# Side-chain changes in a minibinder against a TerB family protein

## The starting interface

The target is a TerB family tellurite resistance protein from an unclassified Thiothrix, possibly a single domain of it.

Target sequence: MGFFDSFRKQQKPEFTCNEDAVITLMVAMGSIDGELDQNELLALVGLARVNTSLNGASLERSFQFAVKYLKANGAAQSAVDAFSYLPGELHATALSFACLVTMADGVVTNEEESKLMELAEVSNLSEAESQAVINTCIAIMKPVA

Starting binder: SEELREAAYIAATAIAHAMIDEKIEKAGGPEGYPVTDEEREQMILNTRDAMLEKFAQGKGFDIFAWMDAN

Folding the sequences together gives this model.
């Protein structure tokens, strides 16, 4: 039957490195309300540049991967998938990056807060550890002027 | 700021590449959407520039809406 032979299997992206997962996590958190705004983008690229592991990978390549992943899975699922791909020793770093991107414009939506709590819950961090990460990110983002 | 402009350029370029590659892939790859390399590059540049223009107006990158519009 030639009818079914015309269908092609859709290509679904899979993580192959931590860099793609961290960039996907940050793009997903910045896009969770449907848009990646100026402050979230600045925080994302700034964090990627100061972390030498992320800066050592092509940001354009990891961004391109992230866009494809989000298109296939949606922002909310992409954040969970990307976070879960990362090894446990990176969970505090990953949660910090997610927090800082969501806090970049000084406003955290209920949807962003709920997703941050979900990431903390699936992490290897204790409640005290995840709360310390979030509180530190809040302190860092407090306007100094 | 200069840093924001550079960040926007990096993101918009990467997103435009991904959007155009996905458009071609969804159409069945090069056979379903035949374009020359030059035409593909022009599609990427046009997409990037449209995103940068929206971003310069203080708007965000709505990745899903842009892919649907293009």
């Amino acid at each position: 039957m030639g009818f079914f032979d015309s269908f092609r299997k859709q290509q679904k992206p899979e993580f192959t490195c931590n860099e793609d997962a961290v960039i996907t996590l940050m793009v997903a958190m910045g896009s969770i309300d449907g848009e990646l705004d100026q402050n979230e983008l600045l925080a994302l690229v700034g964090l990627a540049r100061v972390n030498t592991s992320l800066n050592g990978a092509s940001l354009e390549r990891s961004f391109q991967f992230a866009v494809k992943y989000l298109k296939a899975n949606g922002a909310a699922q992409s954040a969970v998938d990307a976070f879960s791909y990362l090894p446990g020793e990176l969970h505090a770093t990953a949660l910090s990056f997610a927090c800082l991107v969501t806090m970049a414009d000084g406003v955290v939506t209920n949807e962003e807060e709920s997703k941050l709590m979900e990431l903390a819950e699936v992490s290897n961090l204790s409640e005290a550890e995840s709360q310390a990460v979030i509180n530190t990110c809040i302190a860092i983002m407090k306007p100094v002027a | 700021s200069e840093e924001l402009r550079e960040a926007a350029y990096i993101a918009a370029t990467a997103i435009a590449h991904a959007m155009i590659d996905e458009k071609i892939e969804k159409a069945g790859g090069p056979e379903g959407y035949p374009v020359t390399d030059e035409e593909r590059e022009q599609m990427i540049l046009n997409t990037r520039d449209a995103m940068l223009e929206k971003f310069a107006q203080g708007k965000g990158f709505d990745i899903f809406a842009w892919m649907d519009a293009n």

Every structure and effect described here comes from computational prediction, with nothing measured.

The binder has 70 residues in three helices. Helix 1 lies across target Leu41, Val45, Phe63 and Val67. Phe55, in helix 2, rests on target Gln38 and Leu41, and the following loop pairs its backbone with target Leu36. Helix 3 reaches target Val67, Leu70 and Lys71.

Each trial modifies the baseline, the best design so far. Substituted residues always belong to the binder.

## Helix 1 and the region around Phe55

Trial 1 changes Glu6 to Thr and Phe61 to Leu. Glu6 forms a salt bridge with target Arg49, while Phe61 packs against target Leu41 and makes the backbone hydrogen bond to Leu36. This binder is predicted to bind more strongly and becomes the baseline. Thr6 has no steady contact and Leu61 keeps only the backbone bond, but Gly60 gains one to target Glu35. The salt bridge appears dispensable, though neither substitution can be credited alone.

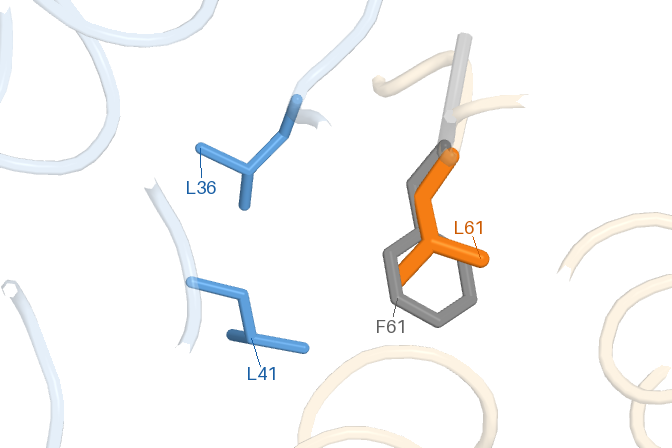
Phe61 to Leu beside target Leu36 and Leu41, with the old side chain gray, the new one orange and target residues blue. Here and below, any dashes link polar atoms that lie close in one sampled model; some don't hold up in repeat predictions, and the text doesn't count them.

Trial 2 changes Phe55 to Tyr. Phe55 packs against target Asp37, Gln38 and Leu41, and its backbone hydrogen-bonds to Gln38. The prediction classes this substitution as affinity-reducing. Tyr55 retains only the Gln38 packing, suggesting that the added hydroxyl fits poorly here.

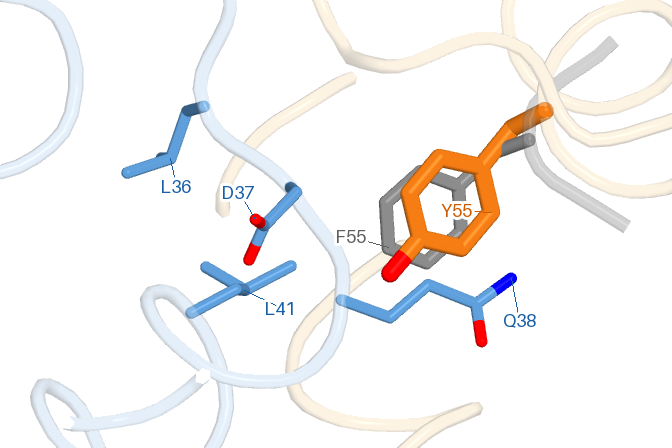
Phe55 to Tyr, with target Leu36, Asp37, Gln38 and Leu41.

Trial 3 changes Ala7 to Arg, Glu22 to Gly and Phe55 to Asp. Ala7 sits against target Leu41 and Val45, Glu22 pairs with target Lys71, and Phe55 is placed as before. Should the binder carry all three, its affinity is expected to fall sharply. No reliable complex emerges. Charges on hydrophobic surface and a helix-loosening glycine are all plausible causes.

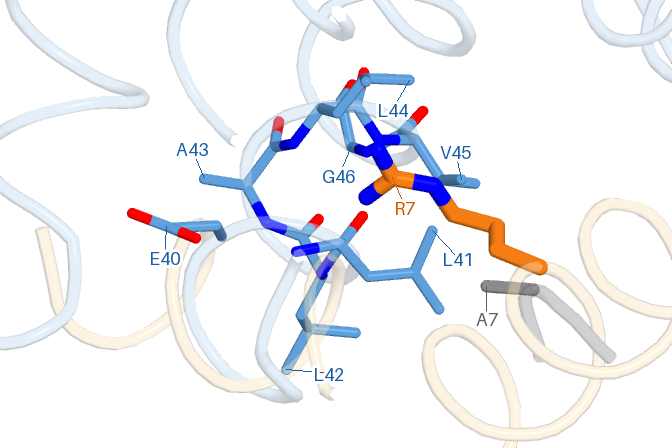
Ala7 to Arg, laid onto the earlier design's pose, with target Glu40 through Gly46.

Trial 4 changes Ala11 to Val, Ile63 to Thr and Ala65 to Tyr. On the target, Ala11 touches Leu41 and Phe63, Ile63 touches Val27, Val67 and Leu70, and the Ala65 backbone bonds to Lys71. With these installed, the design is modelled as an inferior binder. Val11 and Tyr65 preserve their contacts, and Tyr65 adds target Val67, but Thr63 touches only target Leu36. Phe64 also leaves target Leu70, so reduced hydrophobic packing by helix 3 may be responsible.

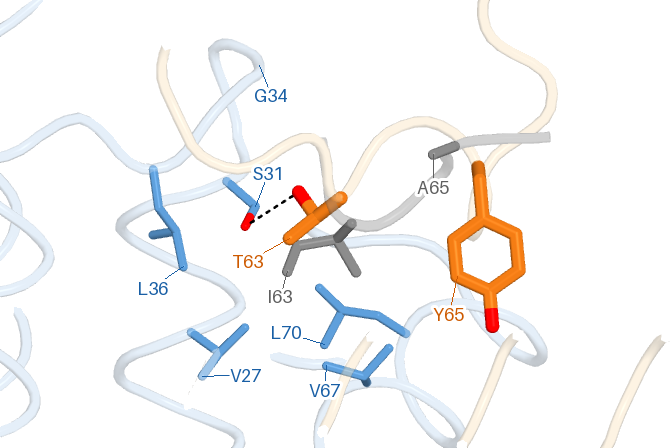
Ile63 to Thr and Ala65 to Tyr, with target residues including Val27, Leu36, Val67 and Leu70.

Trial 5 changes Glu3, which only grazes target Leu42 and Arg49, to Leu. Predicted binding improves, and Leu3 joins the baseline. It packs against target Leu42 and Val45, a greasy patch that probably suits leucine better than a carboxylate. Lys59 also gains a salt bridge with target Glu35.

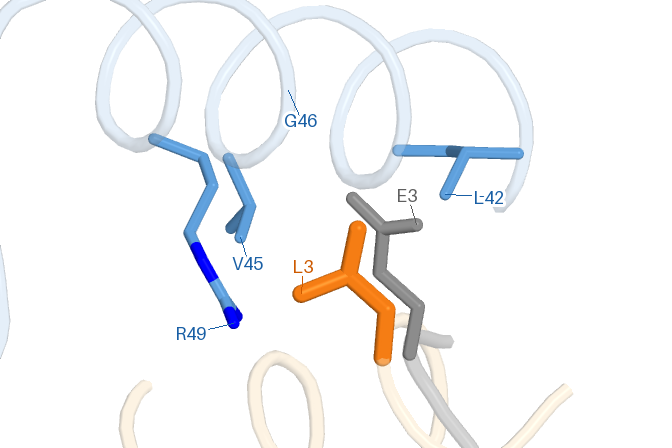
Glu3 to Leu, with target Leu42, Val45, Gly46 and Arg49.

## The length of helix 1 and loop position 61

Trial 6 changes His17 to Lys, Phe55 to Tyr and Leu61 to Phe. His17 has no steady contact in this baseline, Phe55 covers target Asp37, Gln38 and Leu41, and Leu61 bonds to the target Leu36 backbone. Once these are introduced, the modelled interaction weakens greatly. The binder finds no dependable placement, so the new contacts are unknown.

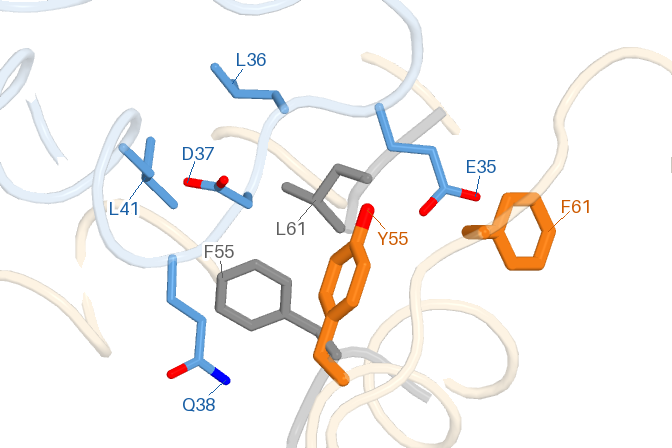
Phe55 to Tyr and Leu61 to Phe, laid onto the earlier design's pose, with target Glu35 through Gln38 and Leu41.

Trial 7 makes just His17 to Lys and Leu61 to Phe, from the same starting contacts. This binder is predicted to bind far more weakly than the baseline, again without a trustworthy pose. Tyr55 is therefore not needed for the previous loss, which the contacts leave unexplained.

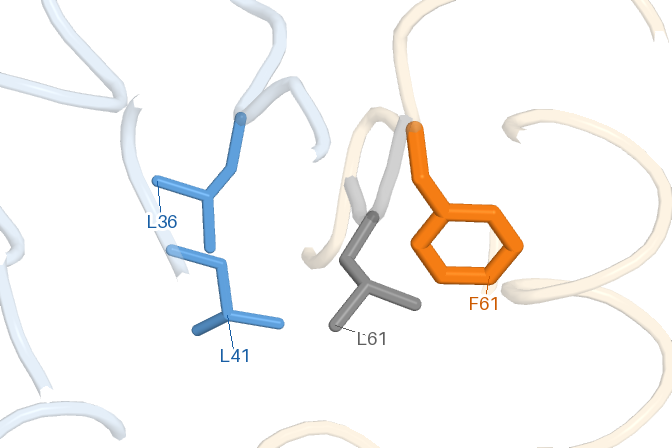
Leu61 to Phe, with target Leu36 and Leu41.

Trial 8 changes Leu4 to Thr, Ile15 to Phe and Glu22 to Ala. Leu4 packs against target Gln38, Leu41 and Leu42, Ile15 meets target Val67, and Glu22 pairs with target Lys71. The set is computed to be strongly affinity-reducing. No credible pose remains. Lost packing, crowding by the ring or the missing salt bridge could each contribute.

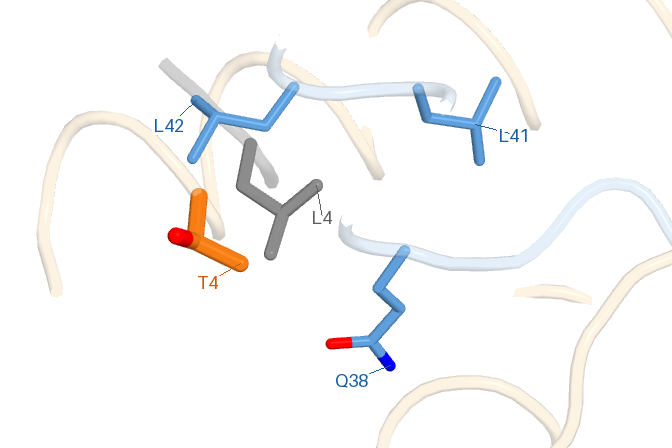
Leu4 to Thr, with target Gln38, Leu41 and Leu42.

Trial 9 changes His17 to Lys, Ile24 to Arg and Leu61 to Phe. Neither His17 nor Ile24 steadily touches the target, and Leu61 makes its backbone bond. Should the binder carry this set, its predicted affinity rises greatly, and all three enter the baseline. The pose shifts. Lys17 pairs with target Glu60 and packs against Gln64, Phe61 keeps the backbone bond, and Thr13 and Ala18 reach target Glu60 and Val67, respectively.

Only Arg24 separates this design from trial 7, so it is decisive in this combination, yet it has no steady target contact. It may act through the binder's own fold or charge, but the contacts do not say.

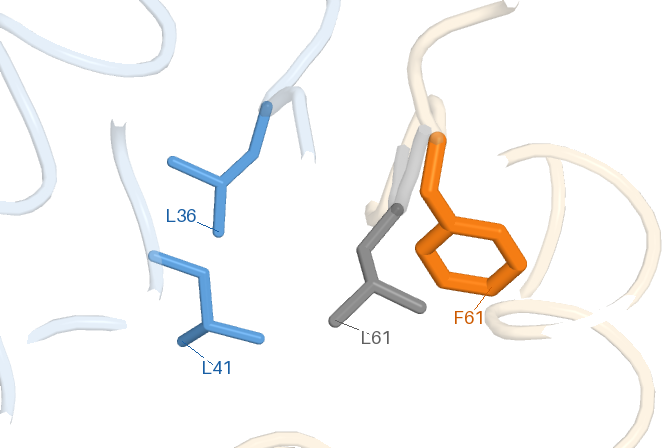
Leu61 to Phe, with target Leu36 and Leu41.

Trial 10 changes Ala7, still against target Leu41 and Val45, to Ser. With Ser7 installed, the design is modelled as a roughly equivalent binder, and Ala7 stays. Serine keeps both contacts, probably because it is nearly as small.

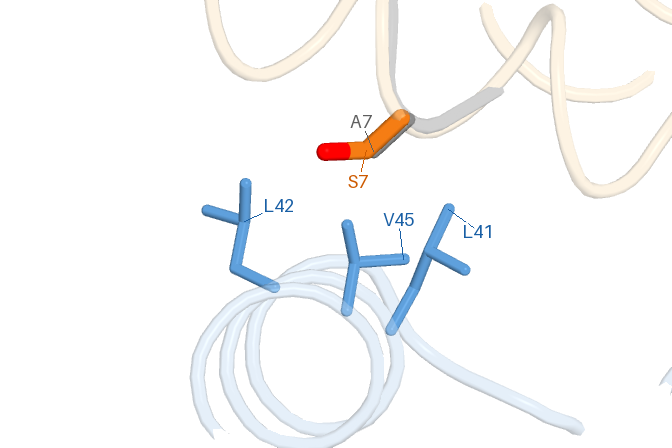
Ala7 to Ser, with target Leu41, Leu42 and Val45.

## The loop and the polar contacts of helix 1

Trial 11 changes Asp21 to Asn, Phe55 to Ala and Phe61 to Tyr. Asp21 hydrogen-bonds to target Gln64 and pairs with Lys68, Phe55 covers target Asp37, Gln38 and Leu41, and Phe61 bonds to target Leu36. Predicted binding worsens greatly. The complex cannot be placed with confidence. Removing both a charge pair and the Phe55 ring is a likely cause, though the effects cannot be separated.

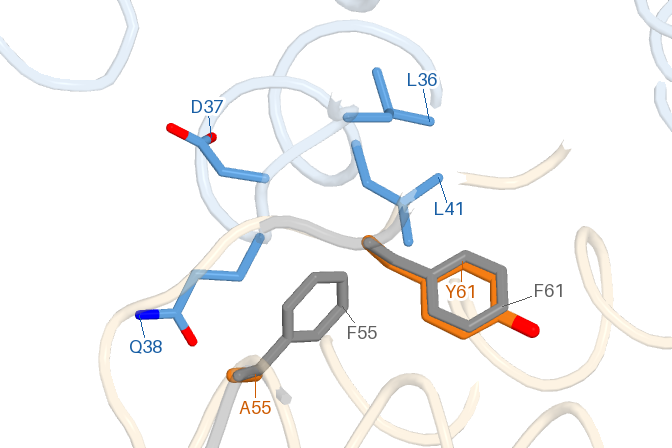
Phe55 to Ala and Phe61 to Tyr, with target Leu36, Asp37, Gln38 and Leu41.

Trial 12 changes Gly60, which just brushes target Glu35, Leu36 and Asp37, to Leu. Once leucine is introduced, the computed interaction weakens. Leu60 packs against all three, but Asp62 comes near the like-charged target Glu35 and Lys17 loses its salt bridge. The loop may need glycine's small size or backbone freedom.

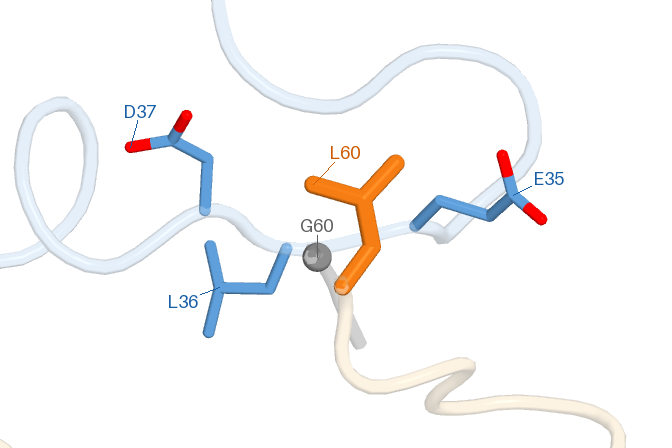
Gly60 to Leu, with target Glu35, Leu36 and Asp37.

Trial 13 changes Ala18 to Arg, Asp21 to Gln and Phe55 to His. Ala18 rests on target Val67 and Lys68, and the other two sit as in trial 11. This binder is predicted to bind far more weakly. Arg18 puts positive charge beside target Lys68 just as Gln21 gives up the salt bridge there. His55 bonds to the target Leu36 backbone but leaves Leu41. Repulsion and lost packing may both matter.

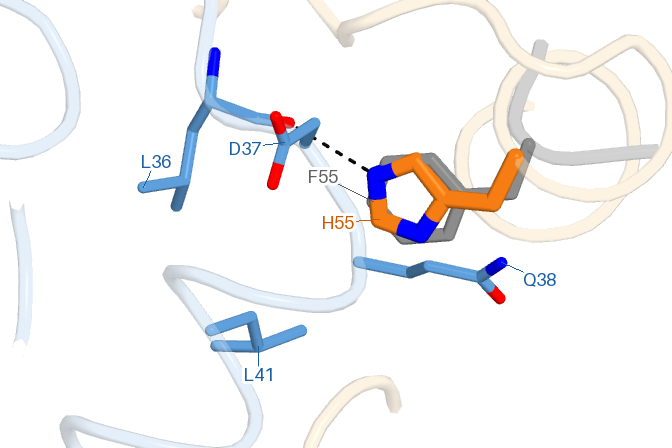
Phe55 to His, with target Leu36, Asp37, Gln38 and Leu41.

Trial 14 changes Lys17 to Leu, Gly60 to Arg and Phe61 to Ser. Lys17 meets target Glu60 and Gln64, Gly60 skims the target loop, and Phe61 bonds to target Leu36. The prediction classes the set as strongly affinity-reducing. Leu17 keeps Gln64, Ser61 keeps the backbone bond, and Arg60 forms salt bridges with target Asp33, Glu35, Asp37, Glu40 and Asp105. These attractive contacts do not explain the result, and losing the glycine or the ring may outweigh them.

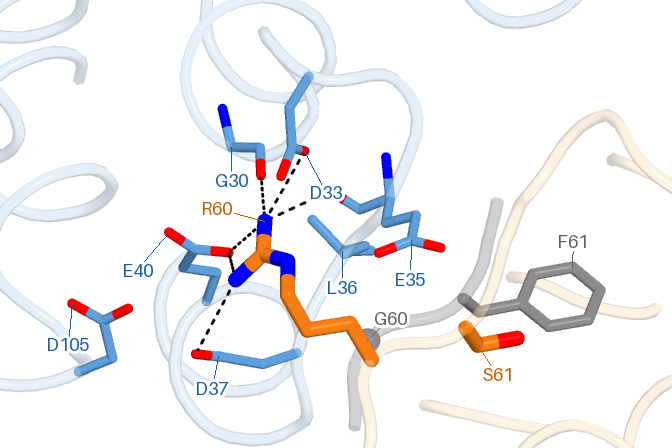
Gly60 to Arg and Phe61 to Ser, with target residues including Asp33, Glu35, Asp37, Glu40 and Asp105.

## Positions 17, 61 and 67

Trial 15 changes Lys17, paired with target Glu60 and packed against Gln64, to Glu. Should the binder carry Glu17, its affinity is expected to hold about steady, so Lys17 stays. The Gln64 contact survives without the salt bridge, suggesting that the bridge adds little.

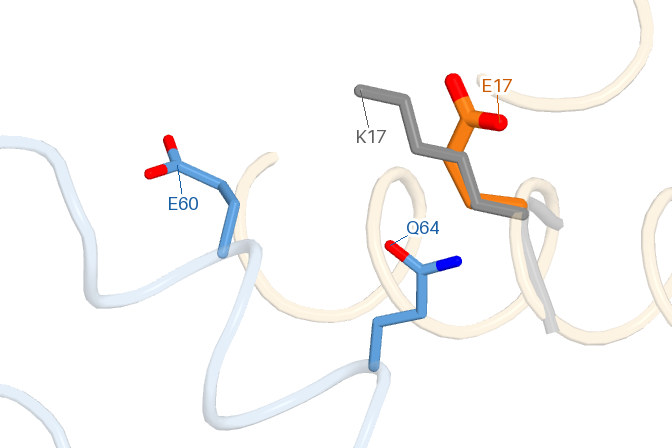
Lys17 to Glu, with target Glu60 and Gln64.

Trial 16 changes Met67, which packs against target Val67, to Glu. With Glu67 installed, the design is modelled as an inferior binder. Glu67 makes no steady contact, and Asp68 loses its salt bridge to target Lys71. A carboxylate is probably a poor partner for the hydrophobic valine.

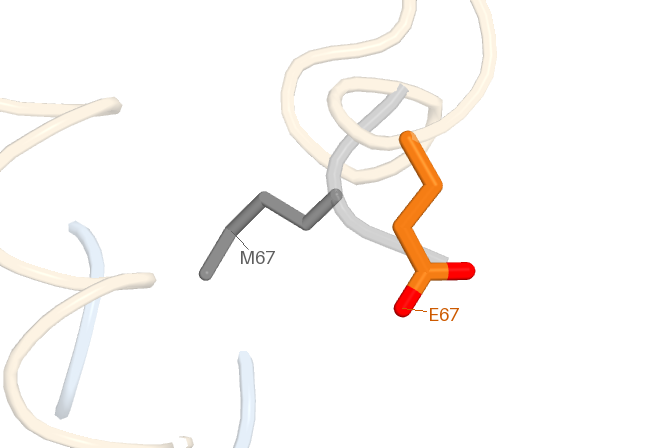
Met67 to Glu, with the old binder laid onto the new pose and no target residue near enough to draw.

Trial 17 changes Phe61, backbone-bonded to target Leu36, to Trp. Predicted binding holds roughly level, and Phe61 stays. Trp61 makes the same bond, which presumably does not depend on ring size.

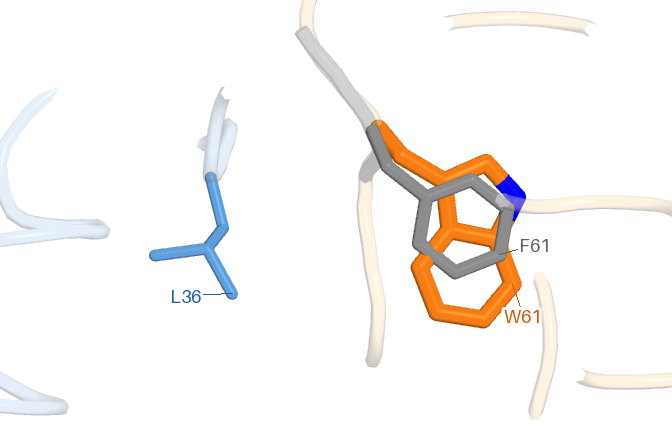
Phe61 to Trp, with target Leu36.

Trial 18 changes Lys17, with its target Glu60 and Gln64 contacts, to Asn. Once Asn17 is introduced, the modelled interaction persists much as before, leaving the baseline unchanged. Asn17 touches only Gln64, again suggesting that charge here is optional.

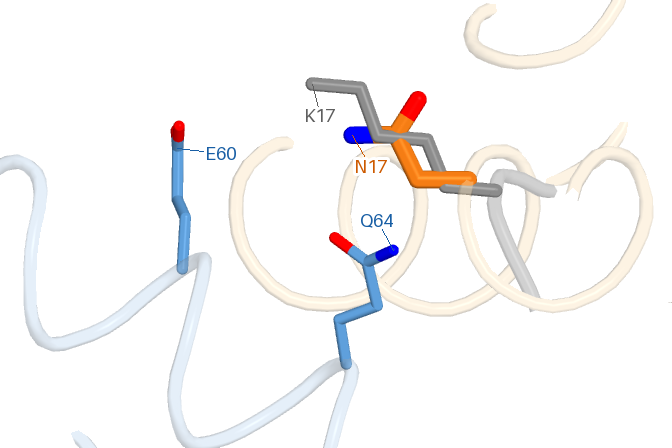
Lys17 to Asn, with target Glu60 and Gln64.

## What the target favors

The best design is that of trial 9, predicted to bind far more strongly than the start, with a confidently modelled interface. It carries Leu3, Thr6, Lys17 and Arg24, with the original Phe61 restored.

Final binder: SELLRTAAYIAATAIAKAMIDEKREKAGGPEGYPVTDEEREQMILNTRDAMLEKFAQGKGFDIFAWMDAN

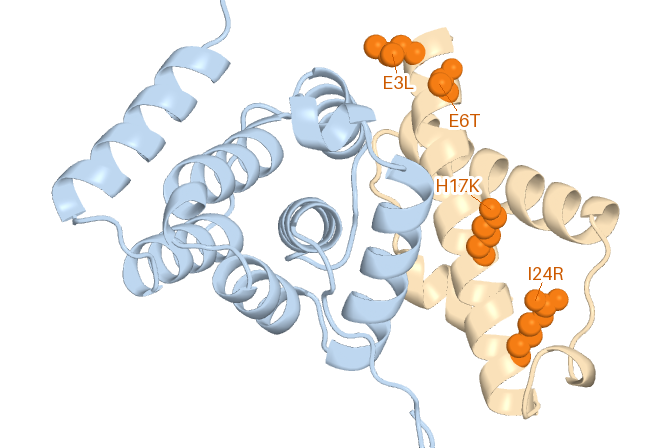
The final complex, with the target pale blue, the binder pale orange and side chains that differ from the start as orange spheres.

The predictions favor hydrophobic side chains on the target's Leu41, Leu42 and Val45 patch: Leu3, Leu4 and Phe55, with a small Ala or Ser at position 7. Ala11 and Ala14 cover target Phe63, while Phe64 and Met67 meet target Val67. In the loop, they favor Gly60 and a backbone bond from position 61 to target Leu36, with Phe or Trp serving equally.

Acidic Asp21, Glu22 and Asp68 complement target Lys68 and Lys71, although none is tested alone. Position 17 accepts Lys, Glu or Asn, and Arg24 is worth keeping despite its unexplained role.

The predictions argue against Tyr at 55, Leu at 60 and Glu at 67. Other replacements of Phe55, polar Thr63 and positive charge beside target Lys68 look unfavorable too, though only in combination with other substitutions. Extra contacts or salt bridges do not by themselves mean stronger predicted binding.